Researcher: The target is a protein-tyrosine-phosphatase from a Saprospiraceae bacterium: MKILMVCLGNICRSPLAEGIAKNLIAMRNLPWDVDSAGTIDWHEGNSPDARSIACARKFGIDISGQISRKIRKTDLIEYDIILAMDAQNFQDVQSMDGELARDKLYMIMNFLHPGRNLPVPDPYYGGEDDFDQVAAMLEDACNAMLDHLEARKLS

The starting minibinder is: NEAYEAALGMSKEELKRFINAIWQRLNELYEEAARGEATPESEEEERELAMLYAFVAQLLMRMERQ

The two are predicted to dock like this:
Amino acid sequence: MKILMVCLGNICRSPLAEGIAKNLIAMRNLPWDVDSAGTIDWHEGNSPDARSIACARKFGIDISGQISRKIRKTDLIEYDIILAMDAQNFQDVQSMDGELARDKLYMIMNFLHPGRNLPVPDPYYGGEDDFDQVAAMLEDACNAMLDHLEARKLS
Amino acid sequence: NEAYEAALGMSKEELKRFINAIWQRLNELYEEAARGEATPESEEEERELAMLYAFVAQLLMRMERQ
């Protein structure tokens, strides 16, 4: 299983989601891969935002080695599931190729709260509490997603 | 001010380089704050750059949709 986490800049939300999902996958002994990307290229080649790195460390996770990149159309082919953090991310990925995205692209929070289309809020302009809230949301959402994907694989 | 007016005259590629440079400086300030090394001066610089980042991001988002 190859999983892609997508947000706007690939410096705050999707790096946290990637790190959290990798940690949970390892704890479950799953042979699955996770990567992340952004819908813009403004920060390509940089490490994650320092506030996200600090936040992840509170959860015992090191994301400092990740490198920001823009999503590519080939990602819609290579990844089995693509997880958008919010509706704008979802729409941006869908607009790349609606046919390739149709059965792969999901709002990550819909695994936790089906049908609600709730966002993982962008913490960029917020404080430490906003980053901590995002990380907690992503932990719950990633657990729900992994439960769903494991059930689907067994059925 | 001078940075805001300069941004209005930049091309899309110039704005991308500019916003990344703003963010890289912000990221250094975030790291300093995480180490307990923030000063009143660095906190003011952080606030000023955060506002500039937001302005440049708005310009770029309009161009990305064109």

Every structure and effect on binding here comes from computation, not experiment.

What happens with L26W and Y53N in the binder?

Modeller: That mutant is predicted to bind far worse than the start. Binder Tyr53, on helix 3, originally hydrogen-bonds to target His43 and lies against Tyr124 and Tyr125, while Leu26 on helix 2 only grazes Tyr124. The mutant cannot be placed reliably, so either the lost ring or the added bulk could be responsible.

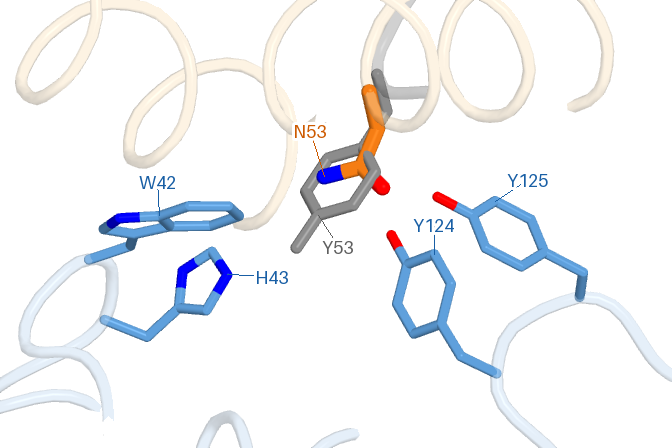
Y53N is overlaid on the earlier pose near target His43, Tyr124 and Tyr125, with the old side chain gray, the new orange and target residues blue. Each close-up shows one of several predicted models, with close polar atoms joined by dashes; the description keeps to bonds found in a majority of the models.

Researcher: And N27Q with A33E?

Modeller: It comes out ahead in the prediction and becomes the incumbent. On helix 2, Gln27 keeps asparagine's hydrogen bond to the backbone of target Ala50 and adds a hydrogen bond and packing with Asp49, plausibly through its longer reach. Binder Glu33 has no lasting contact, though its contribution cannot be separated. Elsewhere, binder Met61 gains target Leu8 and binder Arg65 forms a salt bridge with Asp92, while binder Tyr30 leaves Asp49.

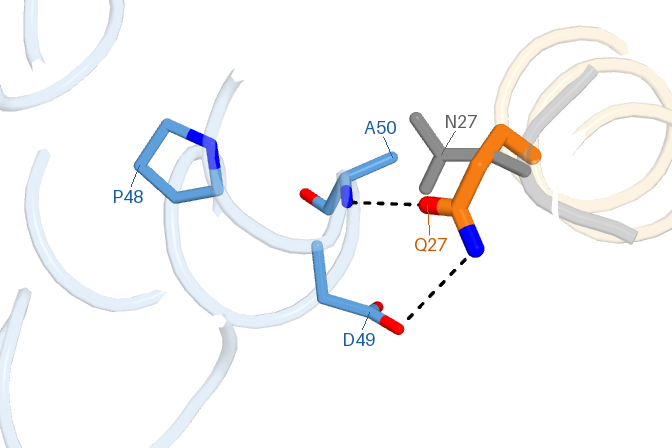
N27Q is shown beside target Pro48, Asp49 and Ala50.

Researcher: What about E43R and E44R?

Modeller: Predicted binding is about level, so the incumbent stays. Neither helix 3 position steadily touches the target before or after, which probably explains why reversing both charges matters so little.

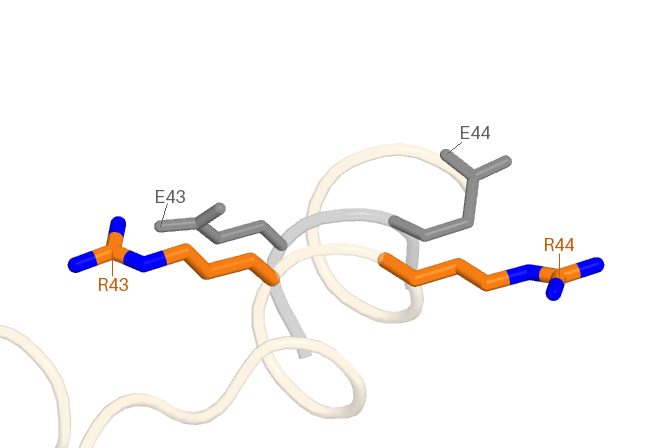
E43R and E44R appear with no target residue close enough to draw.

Researcher: How do K16H and Y53W fare?

Modeller: They fall far behind in the prediction. Binder Lys16, on helix 2, normally forms a salt bridge with target Asp41 and rests on Trp42. A mostly neutral histidine would weaken that pairing, and tryptophan may crowd position 53, but no dependable structure emerges to confirm either idea.

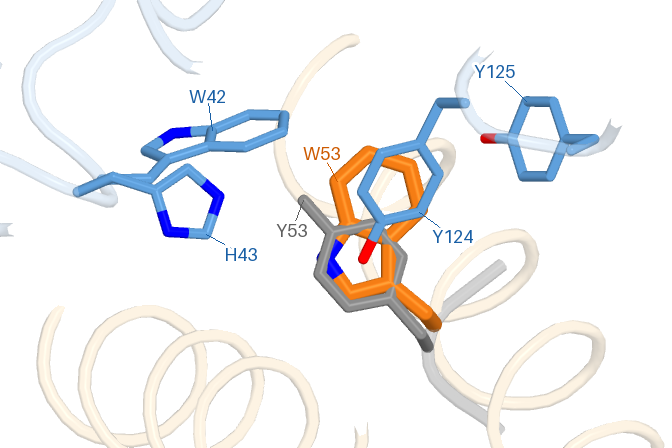
Y53W is shown among target Trp42, His43, Tyr124 and Tyr125.

Researcher: Y30F together with E31D?

Modeller: The pair is predicted to bind much worse. On helix 2, Phe30 still lies against target Arg51 but lacks the hydroxyl for tyrosine's hydrogen bond to it. Binder residue 31 only brushes target Ala50 in either form. The missing bond is the likelier cause, though neither substitution is isolated.

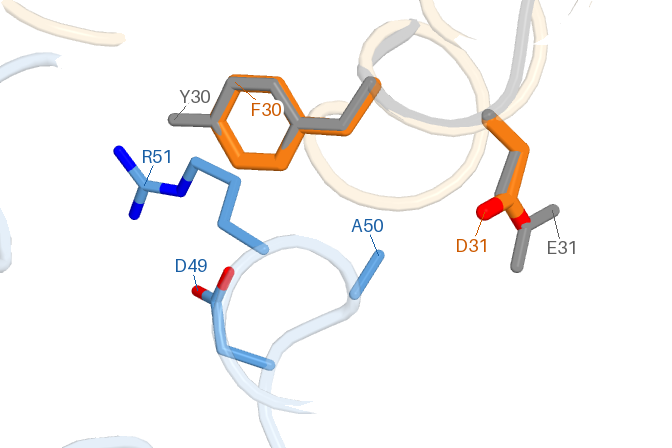
Y30F and E31D appear near target Asp49, Ala50 and Arg51.

Researcher: What do Q24L and Q27H do?

Modeller: They put the mutant far behind in the prediction, with its placement uncertain. In the incumbent's helix 2, Gln24 merely skims target Asn46, whereas Gln27 bonds to Asp49 and Ala50. A rigid histidine ring may be unable to reproduce those bonds.

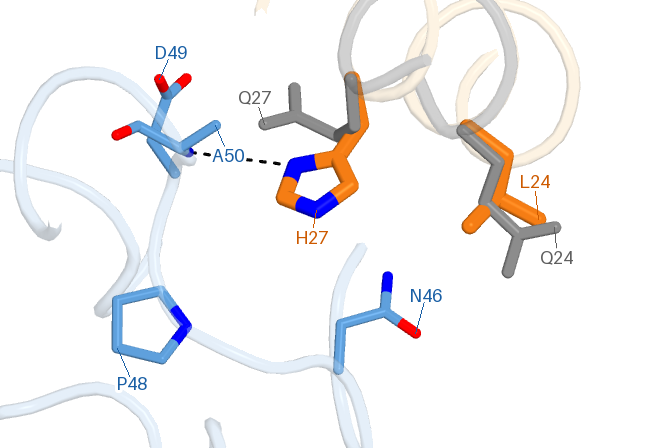
Q27H and Q24L are drawn with target Asn46, Pro48, Asp49 and Ala50.

Researcher: And Y53F with E64G?

Modeller: It is predicted to bind far worse, and no trustworthy complex results. Phenylalanine cannot make binder Tyr53's hydrogen bond to target His43. Glycine removes binder Glu64's bond to target Trp42 and may loosen helix 3, although it also takes a negative charge away from target Asp41's surroundings.

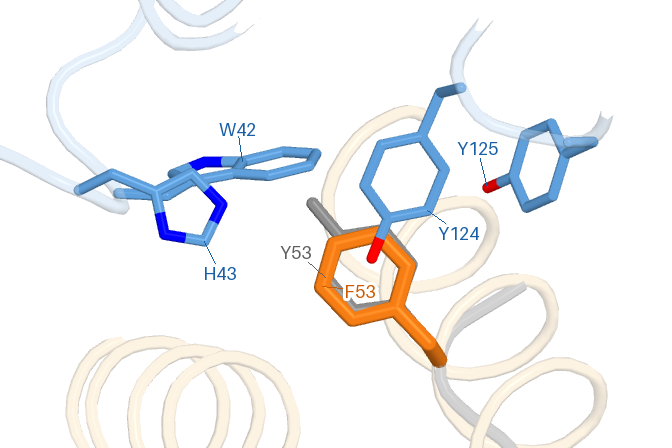
Y53F is overlaid on the earlier pose beside target His43, Tyr124 and Tyr125.

Researcher: How about Y53W with L60Y?

Modeller: This one also comes out far behind in the prediction. Both substitutions enlarge helix 3 residues already in contact, Tyr53 with target His43 and Leu60 with target Trp42. Crowding is plausible, but the new contacts cannot be assigned reliably.

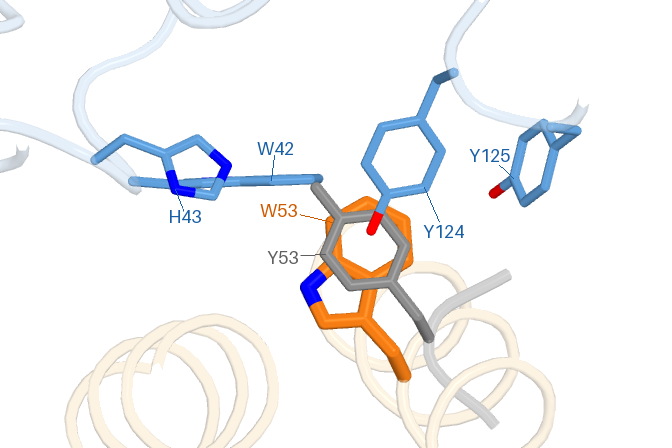
Y53W appears with target Trp42, His43, Tyr124 and Tyr125.

Researcher: What of Q24L and A50T?

Modeller: That mutant is predicted to bind better, and both substitutions join the incumbent. On helix 3, Ala50 scarcely reaches target Tyr125, while the larger threonine sits against it, perhaps filling a gap. Binder Leu24 only skims target Asn46, as glutamine does. Its acceptance here suggests that His27 causes the earlier setback.

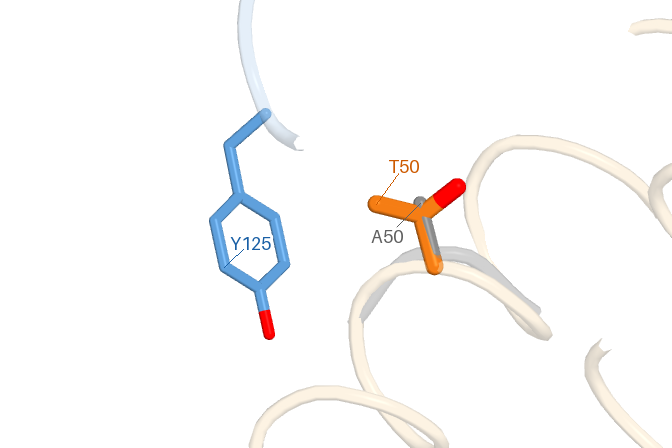
A50T is shown beside target Tyr125.

Researcher: Y53F combined with L60F?

Modeller: The prediction puts it far behind the new incumbent. Binder Phe53 keeps target Tyr124 and Tyr125 but loses His43, suggesting that the hydroxyl matters. Binder Phe60 still meets target Trp42, yet Met61 and Glu64, farther along helix 3, lose their Leu8 contact and Trp42 bond respectively.

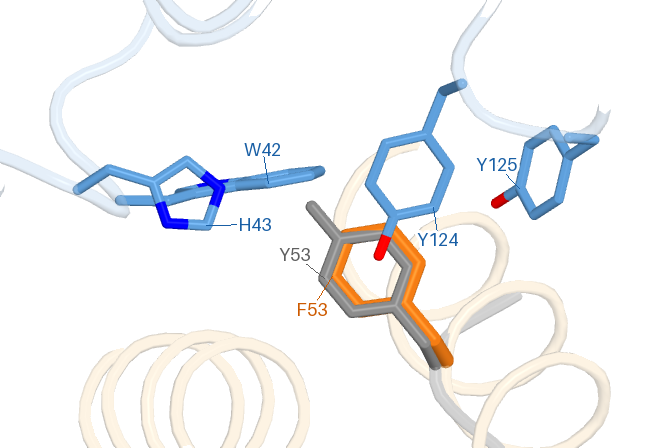
Y53F is drawn among target Trp42, His43, Tyr124 and Tyr125.

Researcher: What happens with N20Y and L24T?

Modeller: Predicted binding is much worse. On helix 2, Asn20's small amide hydrogen-bonds to both target His43 and Asn46, whereas tyrosine only leans on Asn46. Binder Thr24 makes no lasting contact, and binder Trp23 loses its bond to target Asp49. The disrupted polar network probably explains the drop.

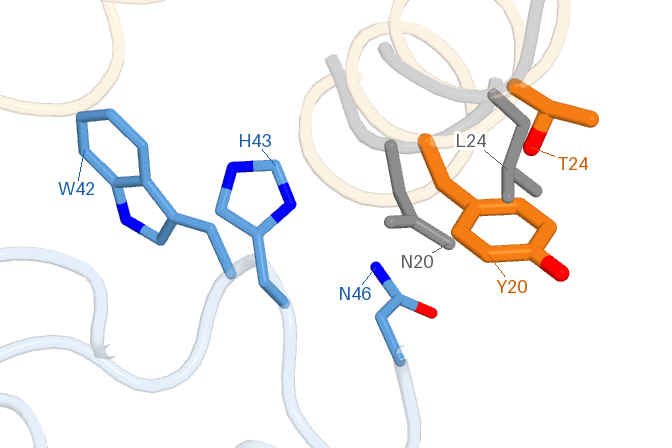
N20Y and L24T appear near target Trp42, His43 and Asn46.

Researcher: And N20R with Q27V?

Modeller: It lands far behind in the prediction, without a credible bound arrangement. Both hydrogen-bonding amides on helix 2 are replaced. Arginine may be too long for the site by target His43 and Asn46, and valine's side chain cannot bond to Asp49 or Ala50.

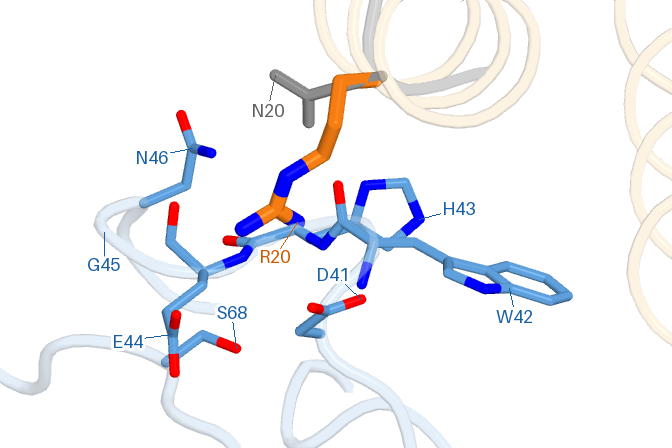
N20R is overlaid on the earlier pose near target His43, Glu44 and Asn46.

Researcher: How do Y53H and E64S compare?

Modeller: They are predicted to bind worse. Binder His53 hydrogen-bonds to target Tyr124 and Tyr125 but gives up His43, and binder Ser64 no longer reaches Trp42. Binder Met61 also loses target Leu8, and binder Arg65 loses Gln88 and Asp92. The new bonds apparently cannot compensate.

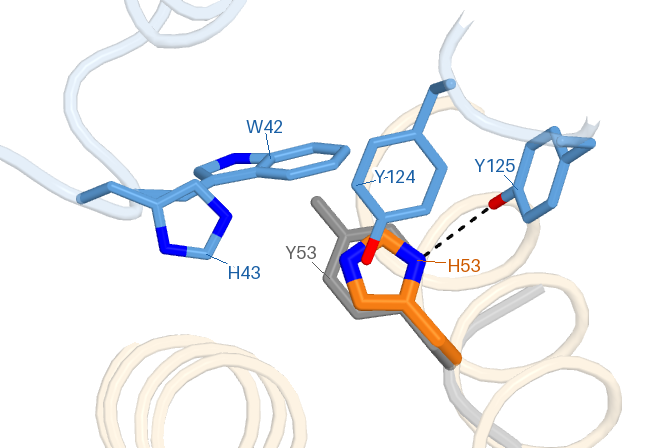
Y53H is shown with target Trp42, His43, Tyr124 and Tyr125.

Researcher: N20R with L60F?

Modeller: Far behind, according to the prediction. Binder Arg20 keeps a bond to target Asn46 but trades His43 for the Glu44 backbone. Binder Phe60 stays on target Trp42, with the same losses at binder Met61 and Glu64 as in the other Phe60 mutant, hinting that its ring displaces that end of the helix.

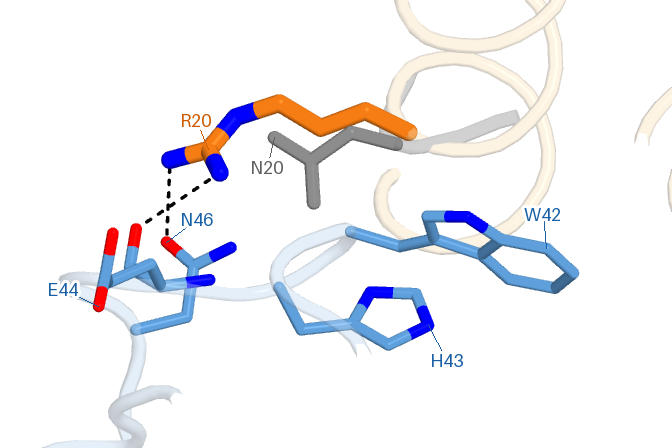
N20R appears beside target Trp42, His43, Glu44 and Asn46.

Researcher: What about A54V and A57N?

Modeller: The mutant is predicted to bind far worse. On helix 3, residue 54 still touches target Tyr125 and residue 57 still touches Trp42, so the contacts do not explain it. These spots may simply suit alanine's small size.

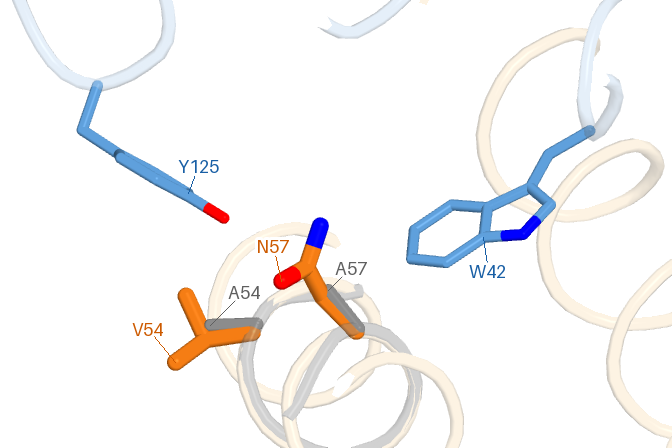
A57N and A54V are drawn with target Trp42 and Tyr125.

Researcher: And W23F with T50N?

Modeller: It comes out behind in the prediction. On helix 2, Phe23 retains tryptophan's packing with target Ile11, His43 and Asn46 but loses Tyr124 and Asp49, having a smaller ring and no NH to donate. Binder Asn50 only grazes target Tyr124 and Tyr125, giving up threonine's packing, and binder Arg65 loses its partners.

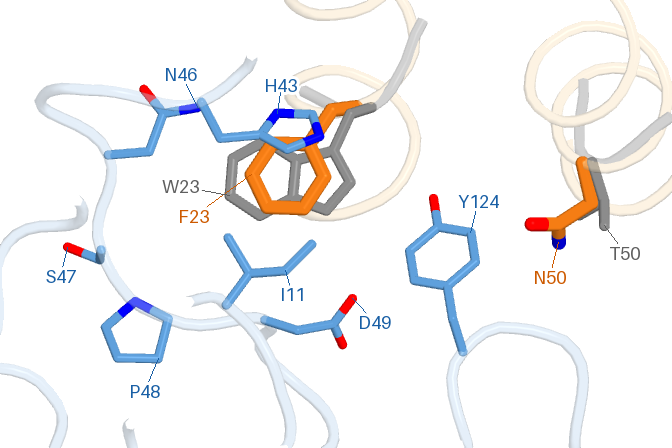
W23F and T50N appear near target Ile11, His43, Asn46, Asp49 and Tyr124.

Researcher: What do A57M and L60I give?

Modeller: Worse predicted binding. Both helix 3 residues remain against target Trp42, but binder Tyr53 loses Tyr125 and binder Met61 loses Leu8. The extra length or altered branching may nudge the helix away.

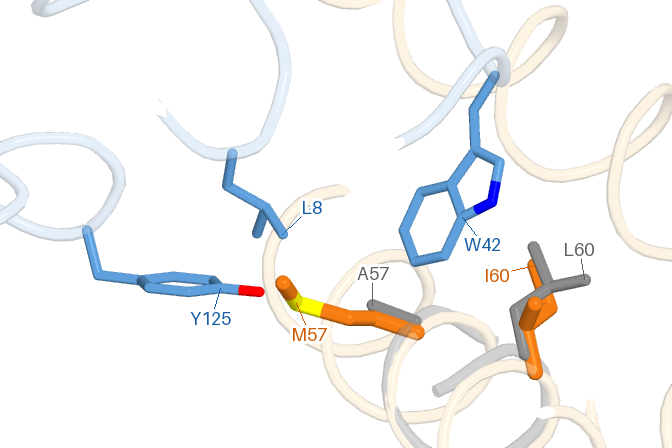
A57M and L60I are shown with target Leu8, Trp42 and Tyr125.

Researcher: Q27M together with L60V?

Modeller: That pair falls behind in the prediction. Binder Met27 touches target Asp49 and Ala50 without either of glutamine's hydrogen bonds, while the shorter binder Val60 still reaches Trp42. Packing alone seems a poor replacement at 27, though valine may contribute to the loss.

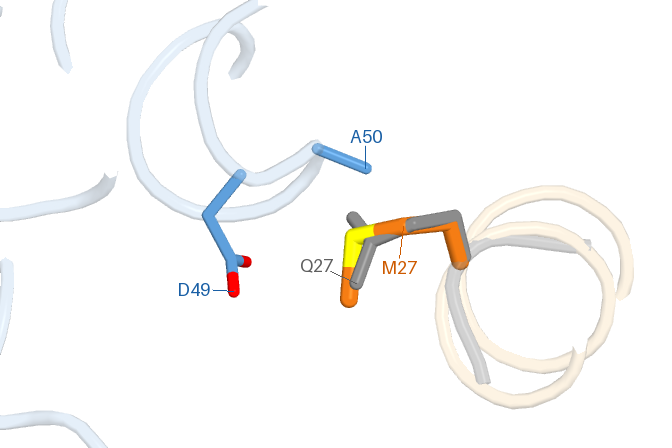
Q27M is drawn beside target Asp49 and Ala50.

Researcher: How about K16Y and W23Q?

Modeller: It is predicted to bind much worse, and its position on the target is unresolved. Tyrosine cannot keep lysine's salt bridge to target Asp41, and glutamine lacks the broad ring that covers target Ile11, His43 and Tyr124. Either loss could matter.

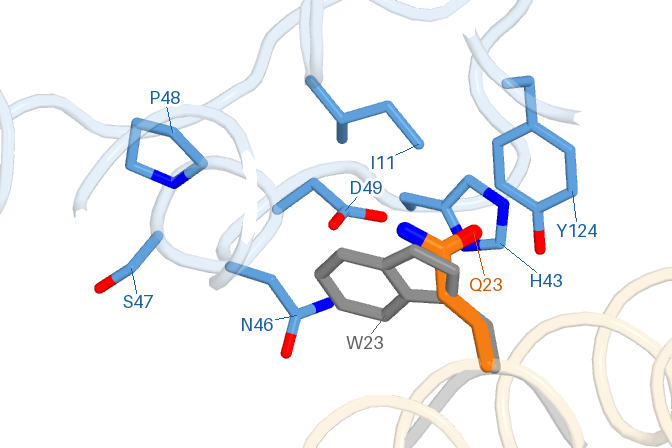
W23Q is overlaid on the earlier pose among target Ile11, His43, Asn46, Asp49 and Tyr124.

Researcher: Which design is best overall?

Modeller: The incumbent carrying Q24L, N27Q, A33E and A50T, which has a confidently modelled interface and is predicted to bind far better than the start: NEAYEAALGMSKEELKRFINAIWLRLQELYEEEARGEATPESEEEERELTMLYAFVAQLLMRMERQ

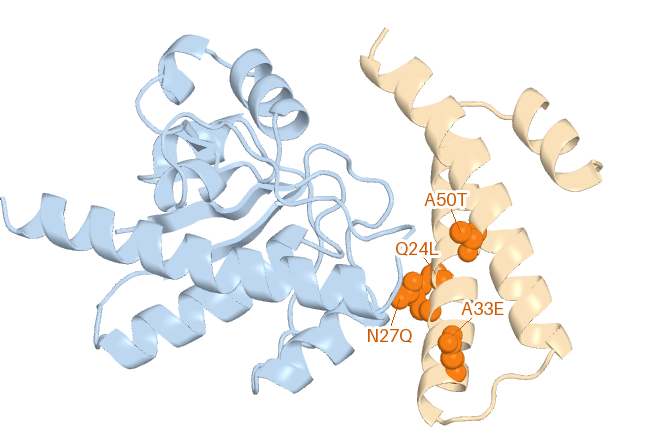
The final complex shows the target in pale blue and the binder in pale orange, with side chains that differ from the start as orange spheres.

Researcher: What does this target want from a binder?

Modeller: The substitutions come in pairs, so individual preferences are inferences. On binder helix 2, the predictions favor positive Lys16 by target Asp41, a short amide at 20 for His43 and Asn46, and tryptophan at 23 for broad packing and a bond to Asp49. They also favor the longer amide at 27 for target Asp49 and Ala50, and tyrosine at 30 for Arg51.

On helix 3, they favor Tyr53, with both ring and hydroxyl, against target His43, Tyr124 and Tyr125, plus threonine at 50 and alanine at 54 on Tyr125. Target Trp42 is covered by the binder's nonpolar Ile19, Ala57, Leu60 and Met61 and bonded by its Glu64, while binder Arg65 pairs with target Asp92. The predictions argue against replacing binder Tyr53, enlarging positions 54, 57 or 60, and trading the hydrogen bonds at 20, 23, 27 or 30 for packing alone.